# A minibinder against 2'-deoxynucleoside 5'-phosphate N-hydrolase 1

The binder covers a mostly helical surface, edged by loops, on a bacterial 2'-deoxynucleoside 5'-phosphate N-hydrolase 1.

Target: MRLYLTHSTSYDYKNELYEPLKQTLGKEYDIFLPHEEHSEGVKSKDIISECDIVLAEVSQPSTGQGIELGWADSNNKPIICFYRTGSKVSSALRFITNNHIDYESSSDMIKKLYIEIEHLTN

Starting binder: MRPTRRERRRLRARTRILKRPIFILLVLAAAVEDDRVSGLSAREKRRATAILDALLRIVHRADQRVRRRLAAS

Backbone model:
């Protein structure tokens, strides 16, 4: 199971997103983290085309994320949108996926992501 | 009514074509809200978002109609 993570870079995503994911989902799944050092020079378009699921943290708007989601939708990849409870999330995302979850903490995020990944694979 | 094999090919081609306007509109919707890119006022963001949502709804309806016909086969 290969996962691609897309997110805004306008917040502390290394501590809030990468670290929790690496310690949990990353032990069970192959998660591509686009802004880690070893991801340098790898084309996101190609990785997205070969992944099984796209995980989209959508709490904050990002043009780069919009492009990555466009690639995911063009390749008919399942997309899980997840966001902090209360975030203003783009209504456009409803046109490319019906799979939206909110979270209140890192542990809540991880729990809900496991549930949704299992639903998509079963 | 189930589509023929030839009709299924045409329907699949239409879904691929419809992905292009969805892609463009999705990126524009993200860019409109991204202050690092747009610099739009709150009023301008609301107007642009309303227009993009309306266009997305039109394209999405066309896409869903094609997908329902494909699922019937």
């Amino acid at each position: 199971m290969r996962l691609y993570l897309t997110h805004s870079t306008s917040y502390d995503y290394k501590n809030e997103l990468y670290e929790p994911l690496k310690q949990t989902l990353g032990k069970e799944y192959d998660i591509f983290l686009p802004h880690e050092e070893h991801s340098e020079g790898v084309k996101s378009k190609d990785i997205i085309s070969e992944c099984d699921i796209v995980l989209a943290e959508v709490s904050q708007p990002s043009t780069g994320q919009g492009i990555e989601l466009g690639w995911a939708d063009s390749n008919n990849k399942p997309i899980i949108c997840f966001y902090r409870t209360g975030s203003k999330v783009s209504s456009a995302l409803r046109f490319i996926t019906n799979n939206h979850i909110d979270y209140e903490s890192s542990s809540d995020m991880i729990k809900k992501l496991y549930i949704e990944i299992e639903h998509l694979t079963n | 009514m189930r589509p023929t094999r030839r009709e299924r090919r045409r329907l699949r081609a239409r879904t691929r074509i419809l992905k292009r306007p969805i892609f463009i509109l999705l990126v524009l919707a993200a860019a409109v809200e991204d202050d690092r890119v747009s610099g739009l006022s709150a009023r301008e963001k609301r107007r642009a978002t309303a227009i993009l949502d309306a266009l997305l709804r039109i394209v999405h309806r066309a896409d869903q109609r094609v997908r329902r016909r494909l699922a019937a086969s």

All structures and effects on binding are computed, and none has been tested experimentally. Each variant is made from and compared with the current lead, the best design so far. Mutated residues belong to the binder, and their contact partners to the target.

## The polar rim

Q: Thr15Arg/Ala42Glu replaces residues with no steady target contact. Does it improve predicted binding, or is it a liability?

A: It improves predicted binding greatly and becomes the current lead. Arg15 grazes Asn76, Glu42 forms a salt bridge with Lys88, and binder His60 gains a hydrogen bond to Phe95's backbone. Charge pairing may help, though neither mutation is isolated.

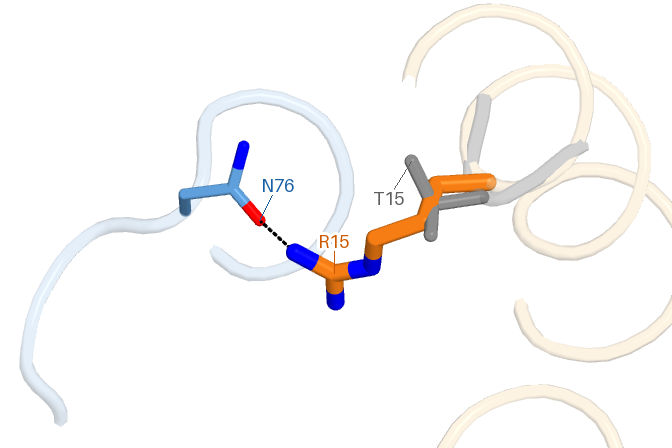
Thr15Arg beside Asn76, with the old side chain gray, the new orange and the target blue. The close-ups each come from a single predicted structure, whose polar contacts are dashed; the text counts only contacts that most of the models share.

Q: In Thr4Ser/Glu33Asp/Leu55Gln, only Glu33 starts with a contact, against Pro61. Is this variant expected to bind more tightly?

A: No, predicted binding is essentially unchanged, and the lead stays. Asp33 still reaches Pro61, so a shorter acid seems sufficient.

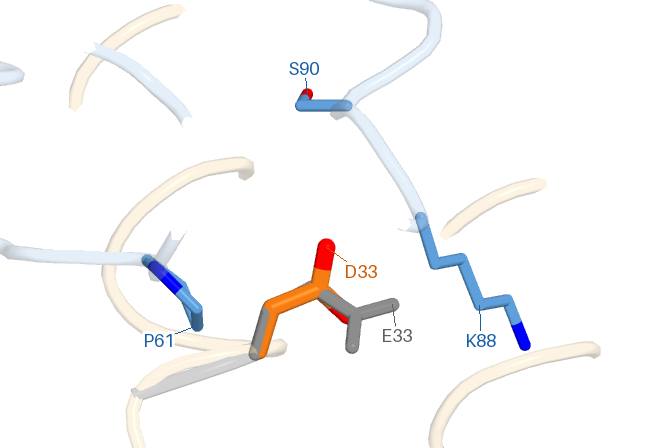
Glu33Asp with target Pro61, Lys88 and Ser90.

## The central helices and neighboring loops

Q: Binder Leu26 rests against Leu69, Ala92 and Ile96, while Arg36 hydrogen-bonds to Thr9. Is modeled binding gained or reduced with Leu26Gln/Arg36Tyr?

A: Sharply reduced. Gln26 hydrogen-bonds to Gly66's backbone, Tyr36 disengages, and binder Asp53 and His60 lose their hydrogen bonds. A polar amide probably suits the greasy patch poorly.

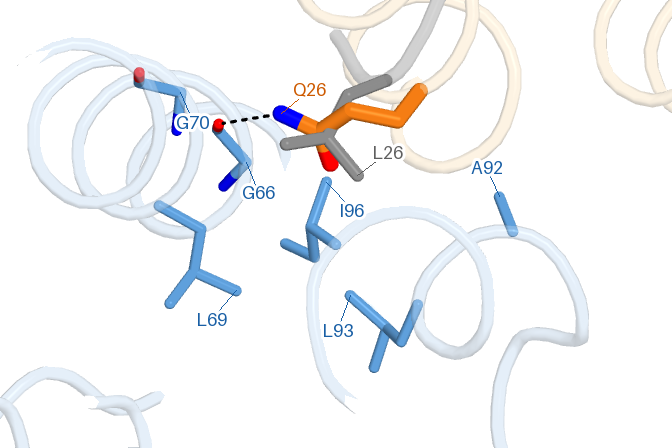
Leu26Gln among target Gly66, Leu69, Ala92 and Ile96.

Q: Binder Asp34 hydrogen-bonds to Thr63, Leu56 covers Ala92 and Phe95, and His60 also holds Phe95. Does Asp34Met/Leu56Glu/His60Ser help or hurt predicted binding?

A: It hurts badly, leaving no reliable binding pose. Removing polar anchoring and hydrophobic cover together is a plausible cause.

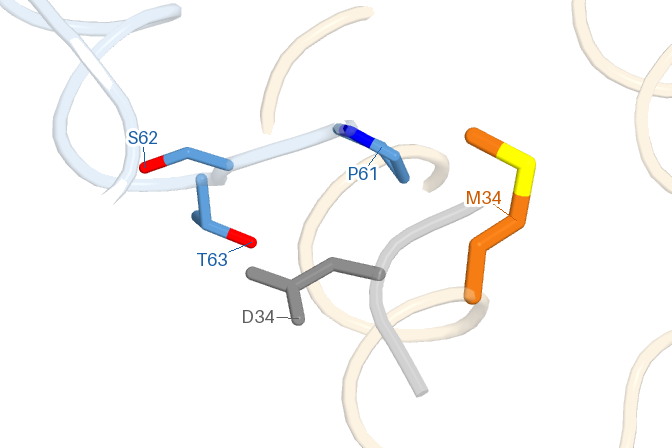
Asp34Met, overlaid on the lead's pose, near target Pro61, Ser62 and Thr63.

Q: Binder Ala30 skims the surface around Gly66, while Arg36 and Asp53 hydrogen-bond to Thr9 and Ser91, respectively. Is Ala30Asn/Arg36Lys/Asp53Glu expected to bind more poorly or more strongly?

A: More poorly, by prediction. Asn30 meets Gly66 and Glu53 keeps the Ser91 bond, but Lys36 only brushes Thr9 and Ser10. Losing arginine's hydrogen bond may contribute.

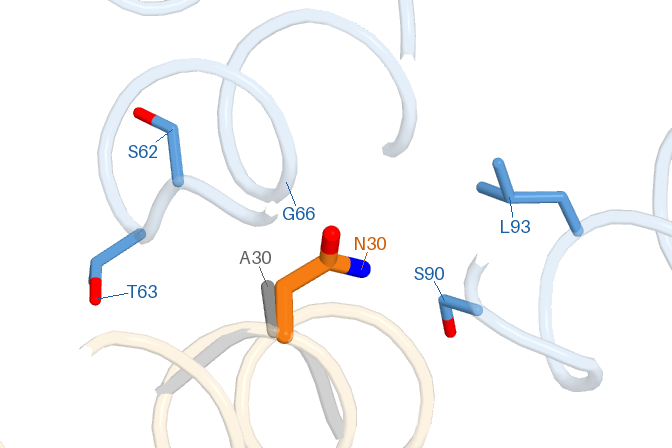
Ala30Asn near target Ser62, Thr63 and Gly66.

Q: Binder Ala31 grazes Thr63, Asp34 hydrogen-bonds to it, and Arg57 lies against Phe95. Does Ala31Val/Asp34Glu/Arg57Glu help or hurt modeled binding?

A: It hurts. Val31 presses on Thr63, both glutamates keep their predecessors' contacts, and binder Asp53 gains a salt bridge with Arg94. However, binder Arg36 loses Thr9, perhaps because the longer acid at 34 shifts their loop.

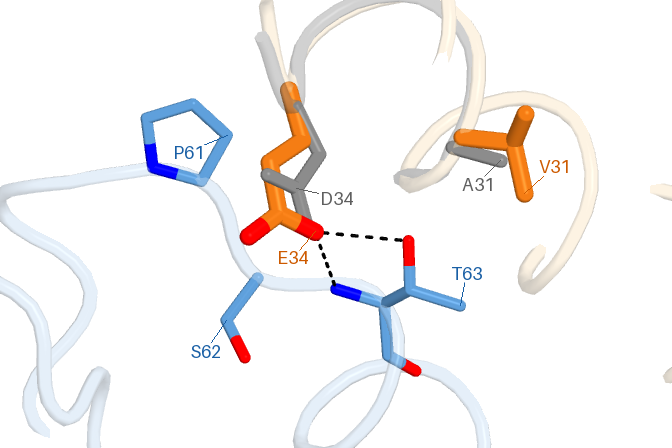
Asp34Glu and Ala31Val with target Pro61, Ser62 and Thr63.

Q: Binder Phe23 lies across Ile67, Gly70 and Trp71, while Leu55 has no steady partner. Is Phe23Ala/Leu55Met a predicted improvement or a liability?

A: A large liability. Ala23 reaches only Gly70, and Met55 stays off the target. Glycine leaves room for a bulky neighbor, so removing the ring probably leaves a hollow unfilled.

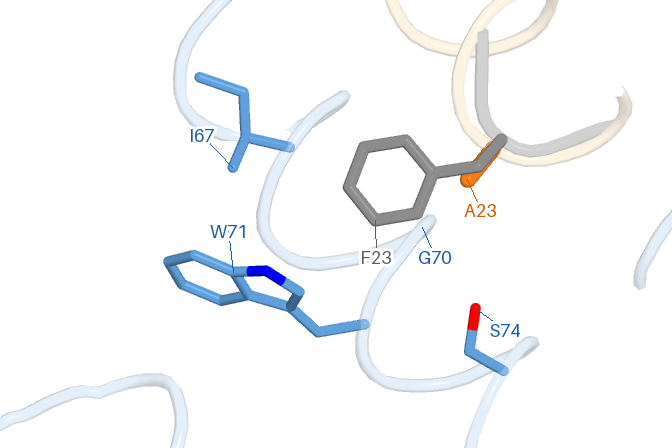
Phe23Ala over target Ile67, Gly70 and Trp71.

## The margins and outward-facing positions

Q: In Ala29Ser/Ala48Arg/Ile58Pro, only Ala29 starts in contact, lightly, with Ser90 and Ala92. Does predicted binding improve over the current lead?

A: Yes, and this variant becomes the current lead. Ser29 grazes Ala92, Arg48 and Pro58 have no steady partners, and binder Asp53 now leans on Phe95. Proline usually disrupts helices and might reshape this one, but the contacts do not clearly explain the gain.

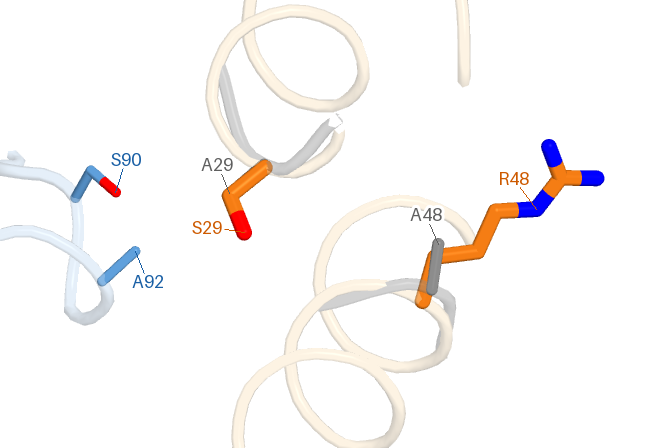
Ala29Ser and Ala48Arg with target Ser90 and Ala92.

Q: Arg2Pro/Ile51Val changes residues without lasting target contacts. Is it expected to bind more tightly?

A: No, predicted binding is about the same, so the lead stays. Neither replacement engages the target, which probably explains the tolerance.

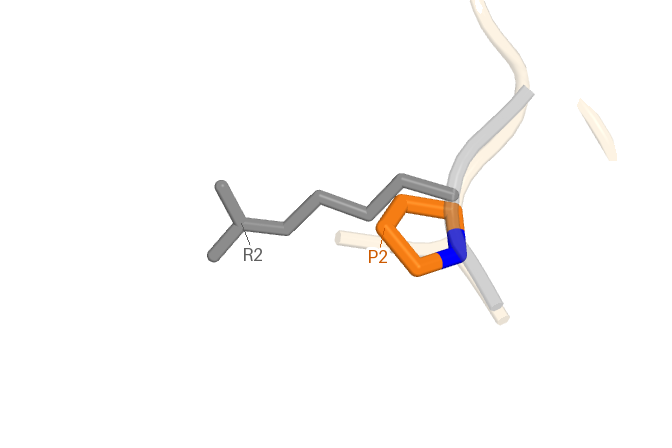
Arg2Pro, with no target residue close enough to draw.

Q: Binder Glu33 now pairs with Lys88 besides touching Pro61, Thr49 brushes Ser91, and Thr4 is free. Is modeled binding gained or reduced with Thr4Ser/Glu33Asp/Thr49Ser?

A: Neither, and the lead stays. Asp33 keeps only Pro61, and neither serine holds the target. This salt bridge appears dispensable.

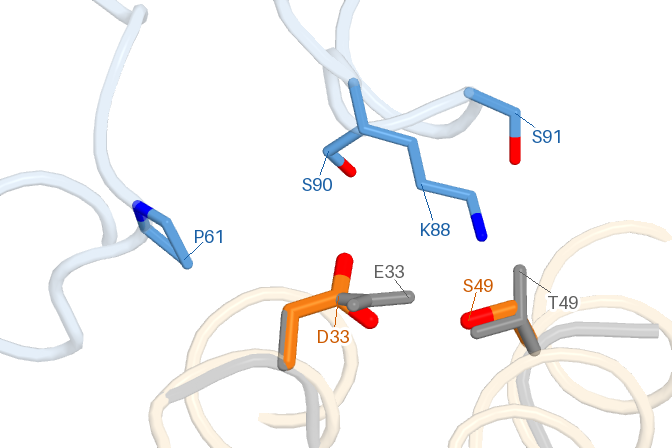
Glu33Asp and Thr49Ser with target Pro61, Lys88 and Ser91.

Q: Binder Arg15 now hydrogen-bonds to Asn76, and Val37 skims Thr63. Is Arg15Asn/Val37Ala expected to bind more poorly or more strongly?

A: Predicted binding is poorer. Both contacts survive, and binder Lys19 and Arg67 add hydrogen bonds to Asn76. Binder Glu33 loses Lys88, but that loss is tolerated in the previous variant, so the cause is unclear.

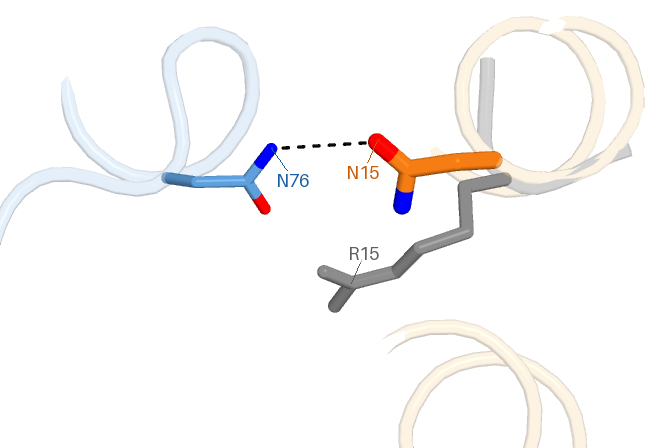
Arg15Asn beside target Asn76.

## Around target Thr63 and Phe95

Q: Binder Ala30 grazes Ser62, Thr63 and Gly66, while Asp34 touches Ser62 and hydrogen-bonds to Thr63. Does Ala30Leu/Asp34Trp help or hurt predicted binding?

A: It hurts. Leu30 makes only glancing contacts, Trp34 covers Pro61 through Thr63 without hydrogen bonding, and binder Arg36 loses Thr9. Bulk seems a poor substitute for a close polar fit.

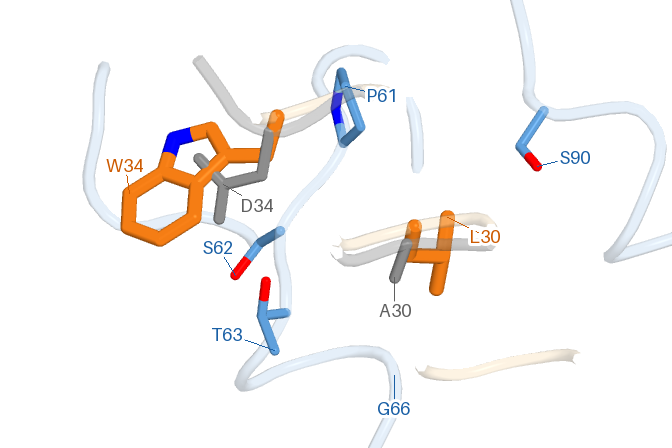
Asp34Trp and Ala30Leu near target Pro61, Ser62, Thr63 and Gly66.

Q: Binder Ile22 brushes Asp73 and Ile96, and Arg57 rests on Phe95. Is Ile22Leu/Arg57Tyr a predicted improvement or a liability?

A: A liability. Leu22 brushes only Asp73, and Tyr57 still meets Phe95. Such small contact changes offer no clear explanation.

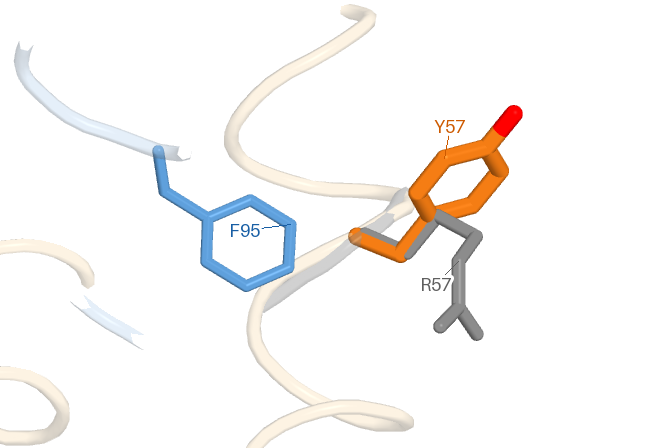
Arg57Tyr beside target Phe95.

Q: Binder Asp34 hydrogen-bonds to Thr63, and Glu42 pairs with Lys88. Does Asp34Gln/Glu42Ile improve on the current lead?

A: No, predicted binding declines steeply. Gln34 keeps the Thr63 bonds, but Ile42 disengages, binder Glu33 loses Lys88, and Arg36 loses Thr9. Leaving target Lys88 without an acidic partner may compound a disturbed binder loop.

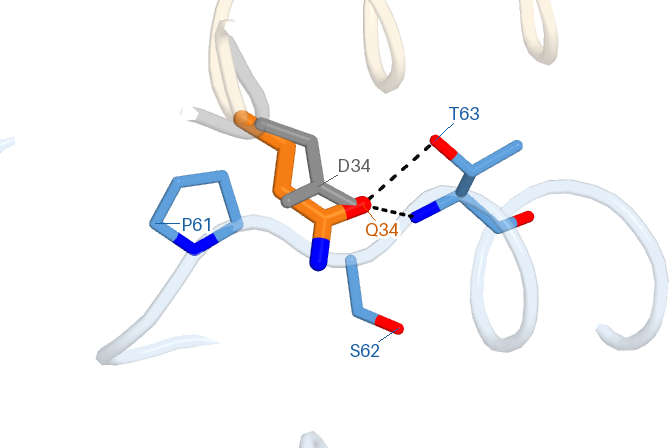
Asp34Gln with target Pro61, Ser62 and Thr63.

## The helical face and its flanks

Q: Binder Arg15 bonds to Asn76, Phe23 covers Ile67, Gly70 and Trp71, and Val27 meets Ile67. Is Arg15Ile/Phe23Leu/Val27Asn expected to bind more tightly?

A: No, predicted binding is far weaker, and the binder cannot be placed reliably. Losing the ring while adding polarity beside target Ile67 probably undermines hydrophobic packing.

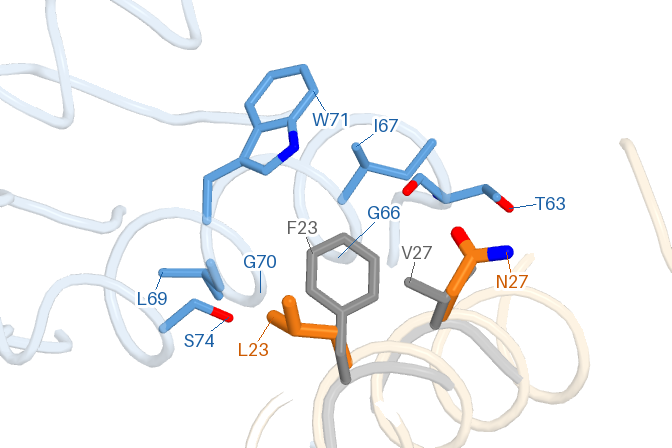
Phe23Leu and Val27Asn, overlaid on the lead's pose, near target Ile67, Gly70 and Trp71.

Q: Binder Leu26 contacts Leu69 and Ile96, Val37 grazes Thr63, and Leu56 contacts Ala92 and Phe95. Is modeled binding gained or reduced with Leu26Glu/Val37Ala/Leu56Asn?

A: Greatly reduced, with no dependable bound arrangement. Burying a charge and an amide against nonpolar residues is likely costly, since both must shed water.

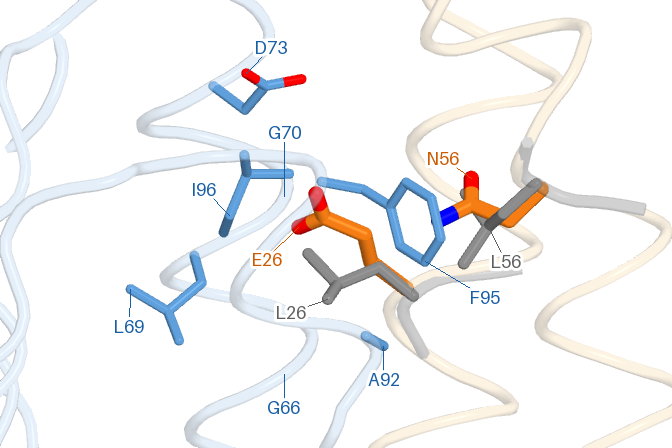
Leu26Glu and Leu56Asn, overlaid on the lead's pose, near target Leu69, Ala92, Phe95 and Ile96.

Q: Binder Glu33 engages Pro61 and Lys88, and Arg57 leans on Phe95. Is Glu33Asp/Arg57Glu expected to bind more poorly or more strongly?

A: Predicted binding is comparable, and the lead stays. Asp33 keeps only Pro61, Glu57 still meets Phe95, and binder Leu56 loses Ala92. Position 57 apparently needs no positive charge.

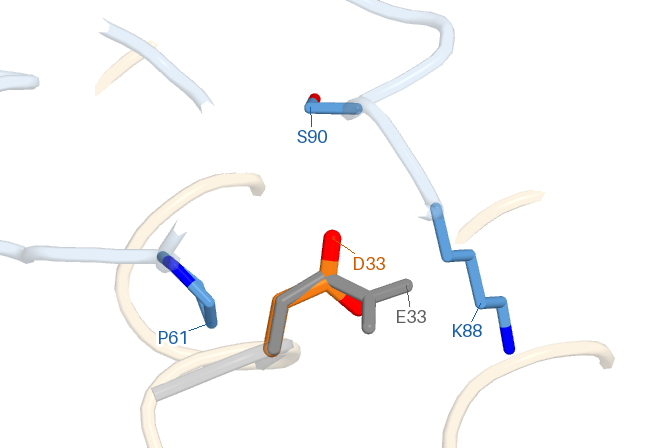
Glu33Asp near target Pro61, Lys88 and Ser90.

## The whole interface

The best design carries Thr15Arg/Ala29Ser/Ala42Glu/Ala48Arg/Ile58Pro and is predicted to bind far better than the start, with a confidently modeled interface.

Final binder: MRPTRRERRRLRARRRILKRPIFILLVLSAAVEDDRVSGLSEREKRRRTAILDALLRPVHRADQRVRRRLAAS

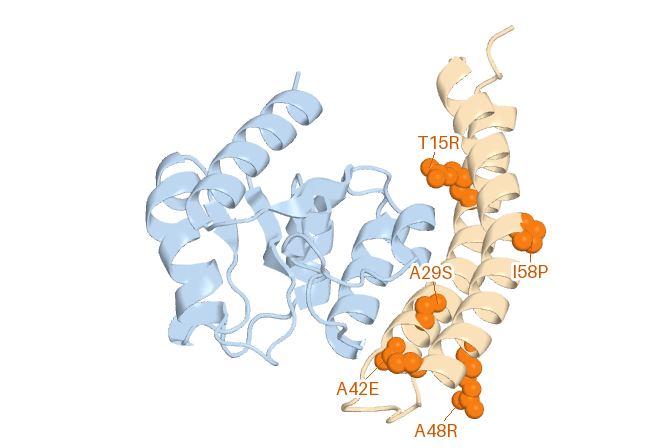
The final complex, with the target pale blue, the binder pale orange and side chains that differ from the start as orange spheres.

The predictions favor a hydrophobic center on the binder: aromatic Phe23 over target Ile67, Gly70 and Trp71, Val27 beside Ile67, Leu26 against Leu69 and Ile96, and Leu56 with His60 around Phe95. At the rim they favor a short acid at 34 for target Thr63, arginine at 36 for Thr9, an acid at 42 for Lys88, and possibly arginine at 15 for Asn76. These preferences are inferred from mutations made in groups.

Binder position 33 accepts either acid, 57 accepts glutamate, and several positions away from the target tolerate change. The predictions argue against shrinking Phe23, putting polar side chains at 26, 27 or 56, enlarging Asp34, or leaving target Lys88 unpaired.